# Reading an antibody interface with a FeoA-like protein

The target is a ferrous iron transporter FeoA-like domain-containing protein from the Bacteroidota/Chlorobiota group: MIVPLTTTKIGEQVRVSCLNCTSEDTCRLQELGCVEGATGTVVSNQKNIILQVGECRLAITHPLAMNILVEPVSKKK

The starting antibody Fv pairs heavy-chain (HC) and light-chain (LC) variable domains: VH: QVQLQQWGAGLLKPSETLSLTCAVYGGSSRNQLSSWIRQPPGKGLEWIGEINQSGSTLYNPSLKSRVTMSVDTSKNQFSLKVSSVTAADTAVYFCARFDADKGVNFVWGKGTTVTVSS VL: QSVLTQPPSASGTPGQRVSISCSGSSSNIGRTSVWWYQQLPGTAPKLLIFLNNKRPSGVPDRFSGSKSGTSASLAISGLRSEDEADYYCAAGDLTLDASVFGTGTKVTVL

Folding the sequences together gives this model.
Amino acid sequence: MIVPLTTTKIGEQVRVSCLNCTSEDTCRLQELGCVEGATGTVVSNQKNIILQVGECRLAITHPLAMNILVEPVSKKK
Amino acid sequence: QVQLQQWGAGLLKPSETLSLTCAVYGGSSRNQLSSWIRQPPGKGLEWIGEINQSGSTLYNPSLKSRVTMSVDTSKNQFSLKVSSVTAADTAVYFCARFDADKGVNFVWGKGTTVTVSS
Amino acid sequence: QSVLTQPPSASGTPGQRVSISCSGSSSNIGRTSVWWYQQLPGTAPKLLIFLNNKRPSGVPDRFSGSKSGTSASLAISGLRSEDEADYYCAAGDLTLDASVFGTGTKVTVL
Repeated sequence: MIVPLTTTKIGEQVRVSCLNCTSEDTCRLQELGCVEGATGTVVSNQKNIILQVGECRLAITHPLAMNILVEPVSKKK
Repeated sequence: QVQLQQWGAGLLKPSETLSLTCAVYGGSSRNQLSSWIRQPPGKGLEWIGEINQSGSTLYNPSLKSRVTMSVDTSKNQFSLKVSSVTAADTAVYFCARFDADKGVNFVWGKGTTVTVSS
Repeated sequence: QSVLTQPPSASGTPGQRVSISCSGSSSNIGRTSVWWYQQLPGTAPKLLIFLNNKRPSGVPDRFSGSKSGTSASLAISGLRSEDEADYYCAAGDLTLDASVFGTGTKVTVL
């Protein structure tokens, strides 16, 4: 199930499924490690979405986050 | 499949408060992203705002002072209030919900016609 | 406020290709992706294209989208009578911290 980053819950682990370097903002995110296939944890989904990828915490506005598709990482069964 | 039902008063006098509610049936248990959009008669679509499951909102800057959105996660409902209405608020009001059960989709309600008398 | 501008109308005969432009700015289309909606007469809008060029399940591949710079385009190939509808582009705007819709284009099948 692939969803926009804006629909994620706090604490959820996600894998970046679609992020194109089509703007300065998306290229900036990729330079900081937010690339397709990367995993991150949603730290906050309030005013901004805070996504932690590795040691970086990325603040992403809601309009930009709608353009970032992620896949929730399944919990271990 | 996700289905939306919306309701609220359709006829208002100037200065009253518009109040609409949208119920969501089916769909994902994920964090919910919900929106309101309106369309004046014979005109285009105007985004009003969006709200997520935590209650965080984003509003159209031209409407922000008069708009309040809320969610009731226990009932899977979200609501819109527009205060101090005028004839310019006459429109069809749509609720919409992001749905990802079968890939990305943005599901719209059927609309509620709201008329503000002059 | 930022407004995404579309031509008010476009037309074609069955089987032709029709393109609809969506002109924005560096605060919206230049920095965020474009979504397209189809509104058949008397109905609610339906998502047609997301993330510039992706189709939701059930949308025929004769609908395609593209983006270049601060502008986007929706193309309808093999035009059919049921494609007669209003079409709206939409995008996030990073200056307004909001979503914005285009002005709308009525497509007529001649």

The site has two main parts. HC loops meet the target's N-terminal stretch around Thr7, while both chains cover the helix carrying Pro63, Met66 and Asn67. Antibody residues are marked HC or LC, and numbering is sequential along each chain.

All structures and binding effects here are computed rather than measured. Each design is built on and compared with the reference, the best design so far, initially the starting Fv.

## 1. HC p.Ser54Asn + HC p.Ser56Asn

Predicted affinity is about the same, so the reference stays. HC Asn54 gains a hydrogen bond to the target's Thr8 backbone. HC Asn56 still lies against target Gln46 but bonds to the backbone of Asn45 instead of Gln46. Lost CDR-H3 packing may offset the added polar contacts.

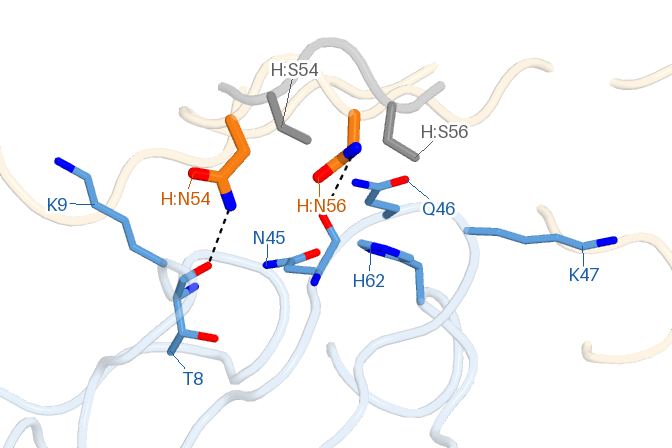
HC p.Ser54Asn + HC p.Ser56Asn, old side chains gray and new ones orange, with target Thr8, Asn45 and Gln46 in blue. Only one of the repeated predictions is pictured each time, with dashes for its possible hydrogen bonds; the text follows the consensus of the predictions, so the two can differ.

## 2. HC p.Ser54Arg + HC p.Leu58Asp

This design is a far poorer predicted binder. In the reference, HC Ser54 only grazes the target, whereas HC Leu58 rests on target Pro63. Putting a charge against that nonpolar ring may be costly, but the new complex is not reliably modelled, and the bulky arginine could share the blame.

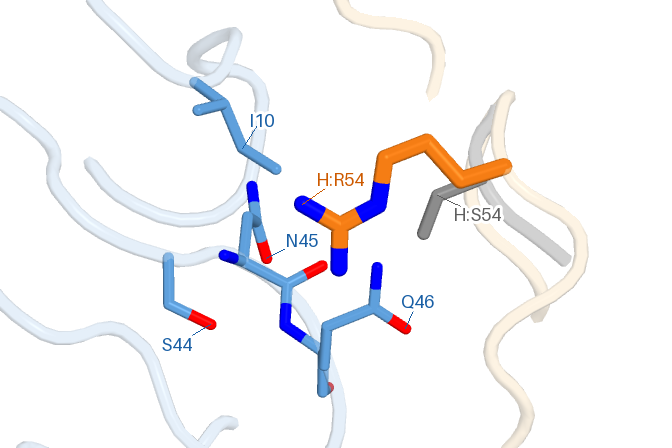
HC p.Ser54Arg, overlaid on the reference pose, near target Asn45 and Gln46.

## 3. HC p.Arg30Ser + HC p.Leu58Val

Predicted affinity is lower. The replacements remove HC Arg30, which touches target Val3 and forms a salt bridge with Glu12, and shorten the side chain covering target Pro63. With the new pose uncertain, either loss could be responsible.

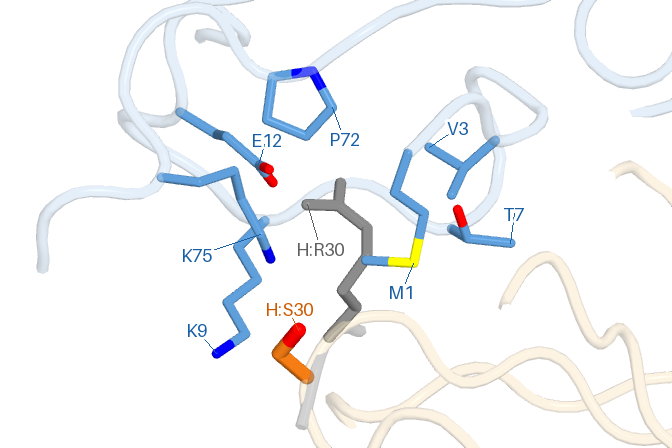
HC p.Arg30Ser near target Val3, Lys9 and Glu12.

## 4. LC p.Gly30Thr + LC p.Phe50Asn

The pair makes a poorer predicted binder. LC Gly30 only skims target Thr22 and Ser23, and framework residue LC Phe50 has no stable target contact. These contacts do not explain the loss, and the design yields no dependable pose.

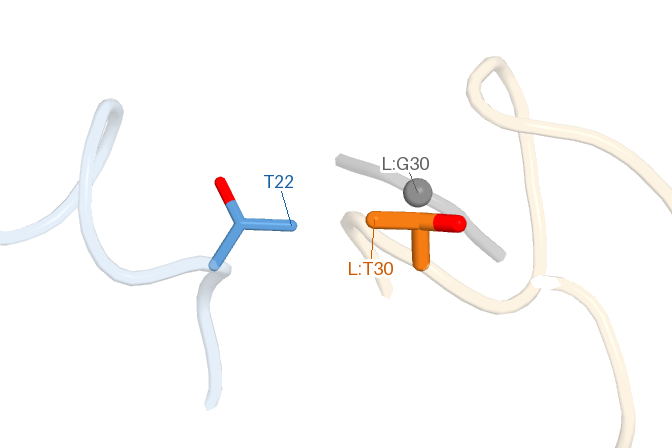
LC p.Gly30Thr beside target Thr22.

## 5. HC p.Arg30Thr

Predicted affinity hardly changes. The salt bridge to target Glu12 and the packing against Val3 disappear, while HC Asn31 picks up hydrogen bonds to target Glu12 and the Thr7 backbone. The arginine appears dispensable, which casts suspicion on HC p.Leu58Val in design 3.

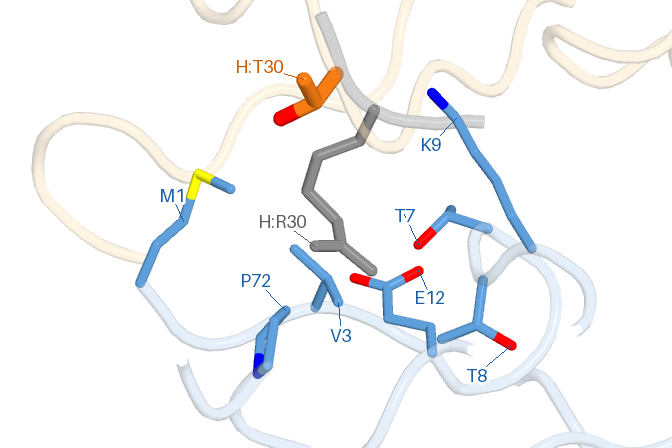
HC p.Arg30Thr with target Met1, Val3 and Glu12.

## 6. HC p.Ser29Thr

The result is a comparable predicted binder, leaving the starting Fv as the reference. The backbone of HC Ser29 hydrogen-bonds to target Lys9, whereas threonine makes no lasting contact. That bond seems to contribute little, perhaps because water readily replaces it.

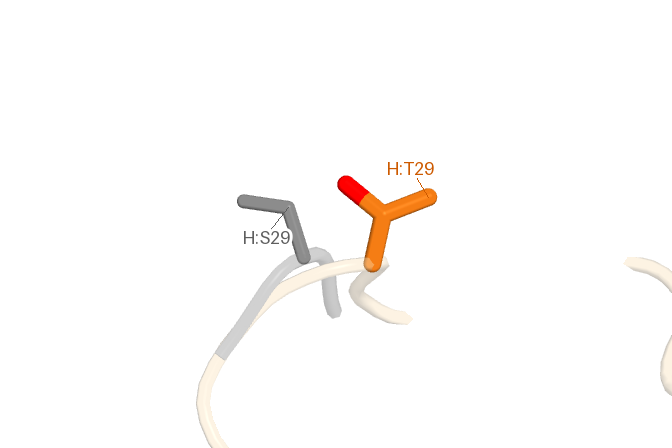
HC p.Ser29Thr, with no target residue close enough to draw.

## 7. LC p.Ser99Tyr

Predicted affinity is far higher, and this design becomes the reference. Serine has no consistent target contact, but LC Tyr99 packs against target Pro63 and Met66 and hydrogen-bonds to the His62 backbone. HC Glu50 also gains a bond to target His62. Tyrosine probably suits this helix because its ring covers nonpolar surface while its hydroxyl reaches a polar partner.

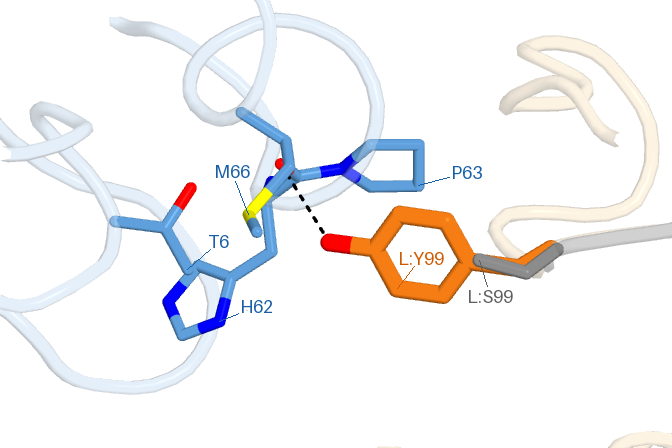
LC p.Ser99Tyr with target His62, Pro63 and Met66.

## 8. HC p.Leu33Ile

This replacement gives a poorer predicted binder. Packing shifts from target Thr7 to Thr6. Isoleucine matches leucine in size but branches closer to the backbone, so shape appears to matter here beyond hydrophobicity alone.

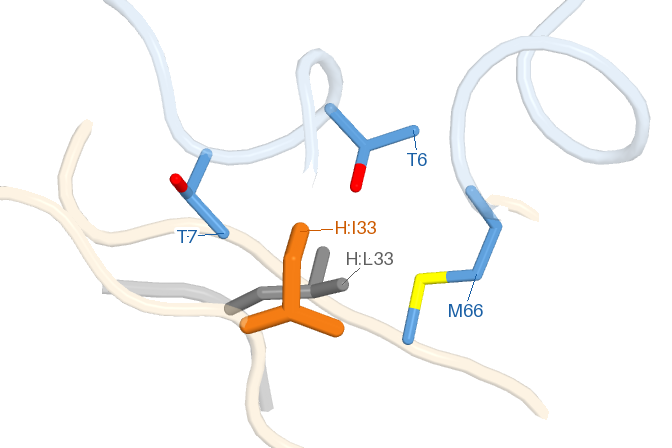
HC p.Leu33Ile near target Thr6, Thr7 and Met66.

## 9. LC p.Ser33Gly

The design is a better predicted binder and takes over as the reference. Serine's side-chain hydrogen bond to target Asn67 is lost, but the backbone bond persists, and LC Thr32 now packs against that asparagine. Removing the side chain may let the loop settle more comfortably.

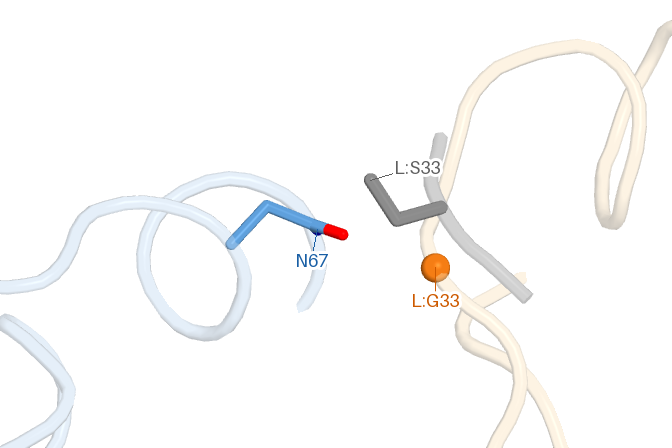
LC p.Ser33Gly beside target Asn67.

## 10. HC p.Ser56Thr

Predicted affinity stays level, and the replacement is not kept. Threonine retains the packing on target Gln46 and moves its hydrogen bond from the Gln46 backbone to that of Asn45, where HC Asn52 loses one. The exact bonding pattern here seems unimportant.

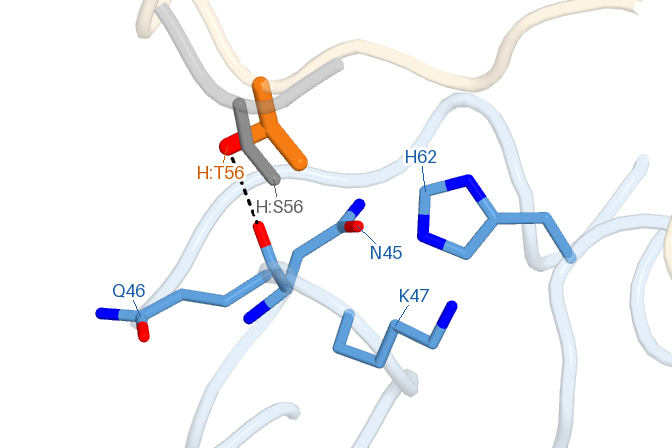
HC p.Ser56Thr near target Asn45 and Gln46.

## 11. HC p.Asn31His + HC p.Ser56Val

Predicted affinity is higher, and both replacements enter the reference. HC Asn31 contacts target Val3 and Thr7; histidine also reaches Thr8, Glu12 and Pro72, hydrogen-bonding to Glu12 instead of the Thr7 backbone. HC Val56 keeps the packing on target Gln46 without serine's hydrogen bond. The ring's wider coverage is a plausible cause, although neither replacement is tested alone.

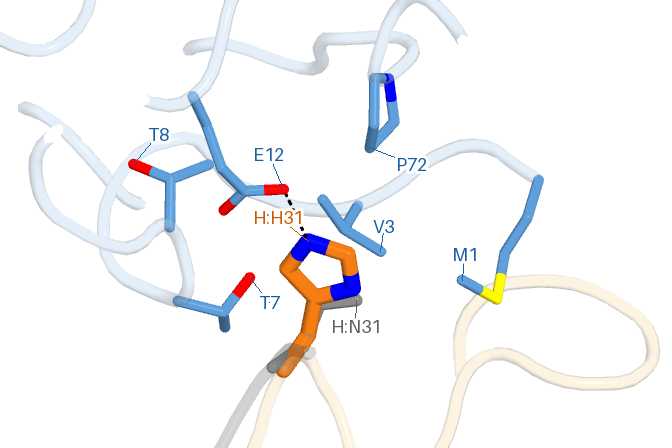
HC p.Asn31His among target Val3, Thr7, Thr8, Glu12 and Pro72.

## 12. LC p.Leu51Lys

This is a similar predicted binder, so the reference holds. Like leucine, lysine lies along target Asn67 and Leu69, and it adds contact with Cys18 and a bond to the Asn67 backbone. LC Trp35 gains a bond to target Asn67 while LC Gly33 loses one, suggesting a roughly even trade.

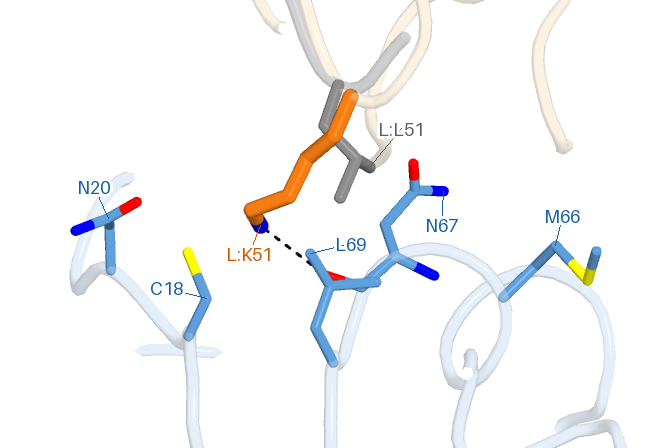
LC p.Leu51Lys with target Cys18, Asn67 and Leu69.

## 13. HC p.Glu50Gln + LC p.Gly33Asn

Predicted affinity is much lower. HC Gln50 loses glutamate's light contact with target Thr6 and His62. LC Asn33 adds a bond to target Thr22 and packing on Asn67, yet HC His31, Leu33 and Phe98 lose packing on target Thr7 or Thr8. Either replacement might shift the Fv, trading central contacts for less useful ones.

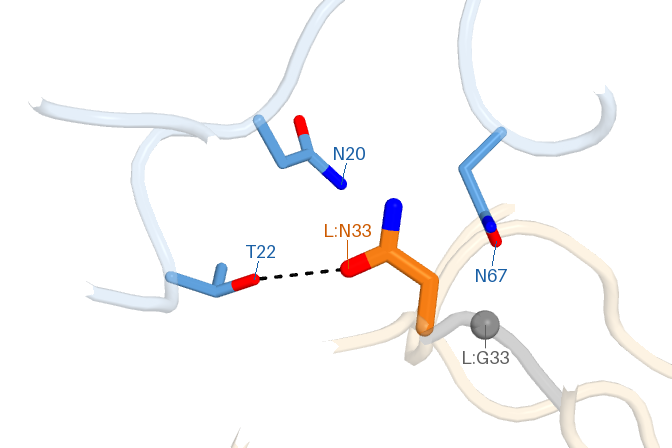
LC p.Gly33Asn near target Thr22 and Asn67.

## 14. LC p.Leu94Ala + LC p.Asp97Arg

A far poorer predicted binder results. Alanine loses the packing of LC Leu94 on target Pro63 and Leu64. LC Arg97 bonds to target Asn48, whereas aspartate only brushes Thr61 and Pro63. Uncovering the nonpolar helix surface is a likely cost, though the charge reversal may contribute.

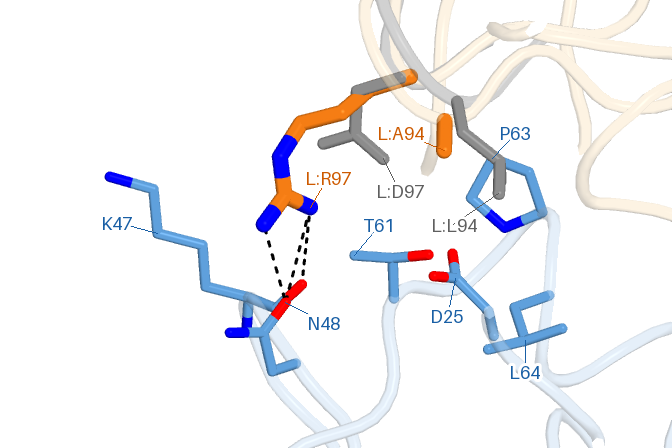
LC p.Leu94Ala + LC p.Asp97Arg with target Asn48, Pro63 and Leu64.

## 15. HC p.Arg30Leu

Predicted affinity is essentially unchanged, and arginine stays. In this reference, HC Arg30 only grazes target Thr7 and Lys9, and leucine finds no stable partner. As in design 5, the position appears tolerant.

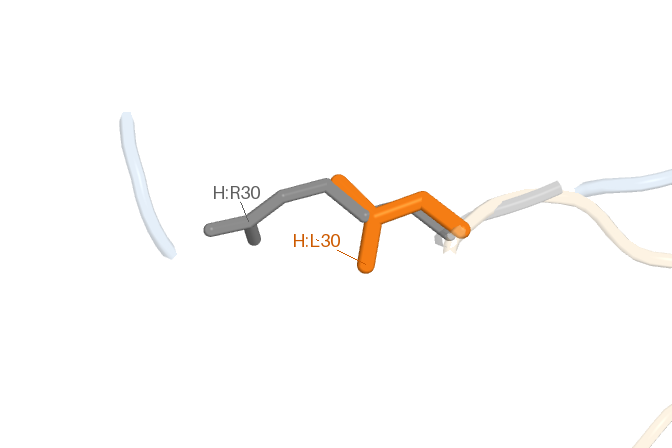
HC p.Arg30Leu, with no target residue near enough to show.

## 16. LC p.Gly30Ala + LC p.Tyr99Phe

Together these give lower predicted affinity. LC Ala30 skims target Thr22 and Ser23 just as glycine does. LC Phe99 loses both the bond to target His62 and the packing on Pro63 and Met66. The hydroxyl may therefore hold the ring in place, although a cost from replacing glycine cannot be excluded.

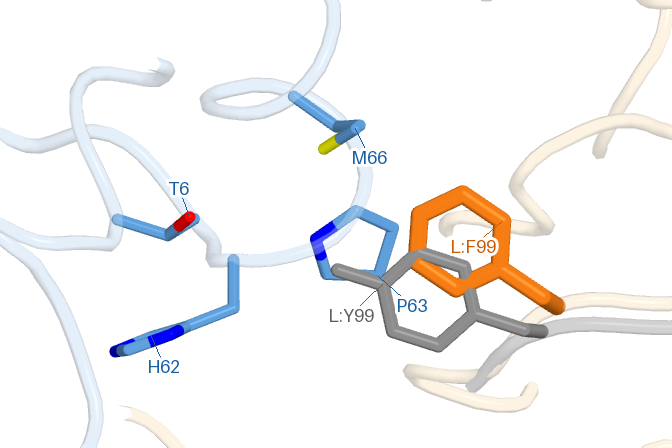
LC p.Tyr99Phe near target His62, Pro63 and Met66.

## 17. LC p.Gly92Trp

The design is a much poorer predicted binder. LC Gly92 sits just within reach of target Pro63, and tryptophan there yields no trustworthy pose. The large ring probably lacks room or distorts CDR-L3.

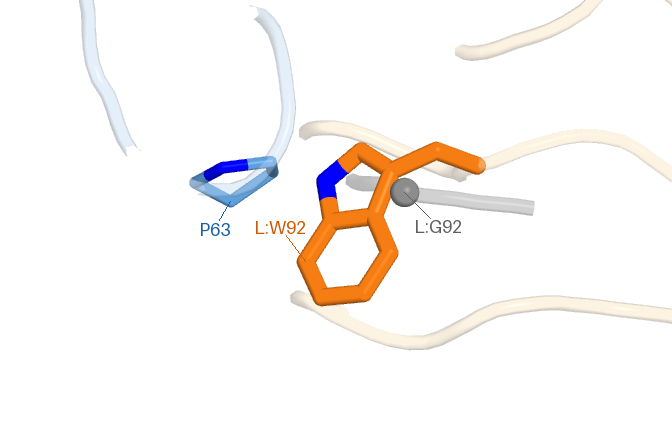
LC p.Gly92Trp beside target Pro63.

## What this target wants from a binder

Design 11 is the best overall and a far better predicted binder than the start. It carries HC p.Asn31His + HC p.Ser56Val + LC p.Ser33Gly + LC p.Ser99Tyr.

Its sequence is: VH: QVQLQQWGAGLLKPSETLSLTCAVYGGSSRHQLSSWIRQPPGKGLEWIGEINQSGVTLYNPSLKSRVTMSVDTSKNQFSLKVSSVTAADTAVYFCARFDADKGVNFVWGKGTTVTVSS VL: QSVLTQPPSASGTPGQRVSISCSGSSSNIGRTGVWWYQQLPGTAPKLLIFLNNKRPSGVPDRFSGSKSGTSASLAISGLRSEDEADYYCAAGDLTLDAYVFGTGTKVTVL

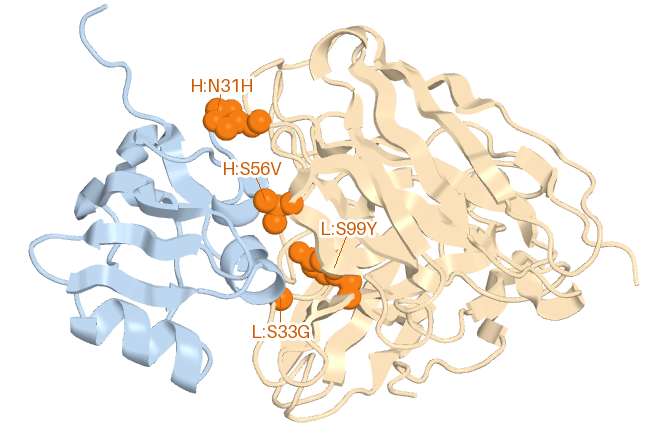
The final complex, with the target pale blue, the antibody pale orange and side chains that differ from the start as orange spheres.

On the target's Pro63 helix, the predictions favor nonpolar cover with a well-placed hydrogen bond. LC Tyr99 has the clearest support, alongside packing from LC Leu94, LC Trp35 and HC Leu58. Beside target Asn67, they favor LC Gly33, which bonds through its backbone alone.

Around target Thr7, they favor leucine over isoleucine at HC 33, with HC Phe98 adding aromatic packing. HC His31 is favored in combination with HC Val56, which rests on target Gln46. HC 29, HC 30, HC 56 and LC 51 tolerate the single replacements tried.

The predictions disfavor bulk at LC 92. Paired replacements also argue, less directly, against shortening or charging HC Leu58, trimming LC Leu94, enlarging LC Gly33 or removing the hydroxyl of LC Tyr99. Extra hydrogen bonds bring no predicted gain when central packing is lost with them.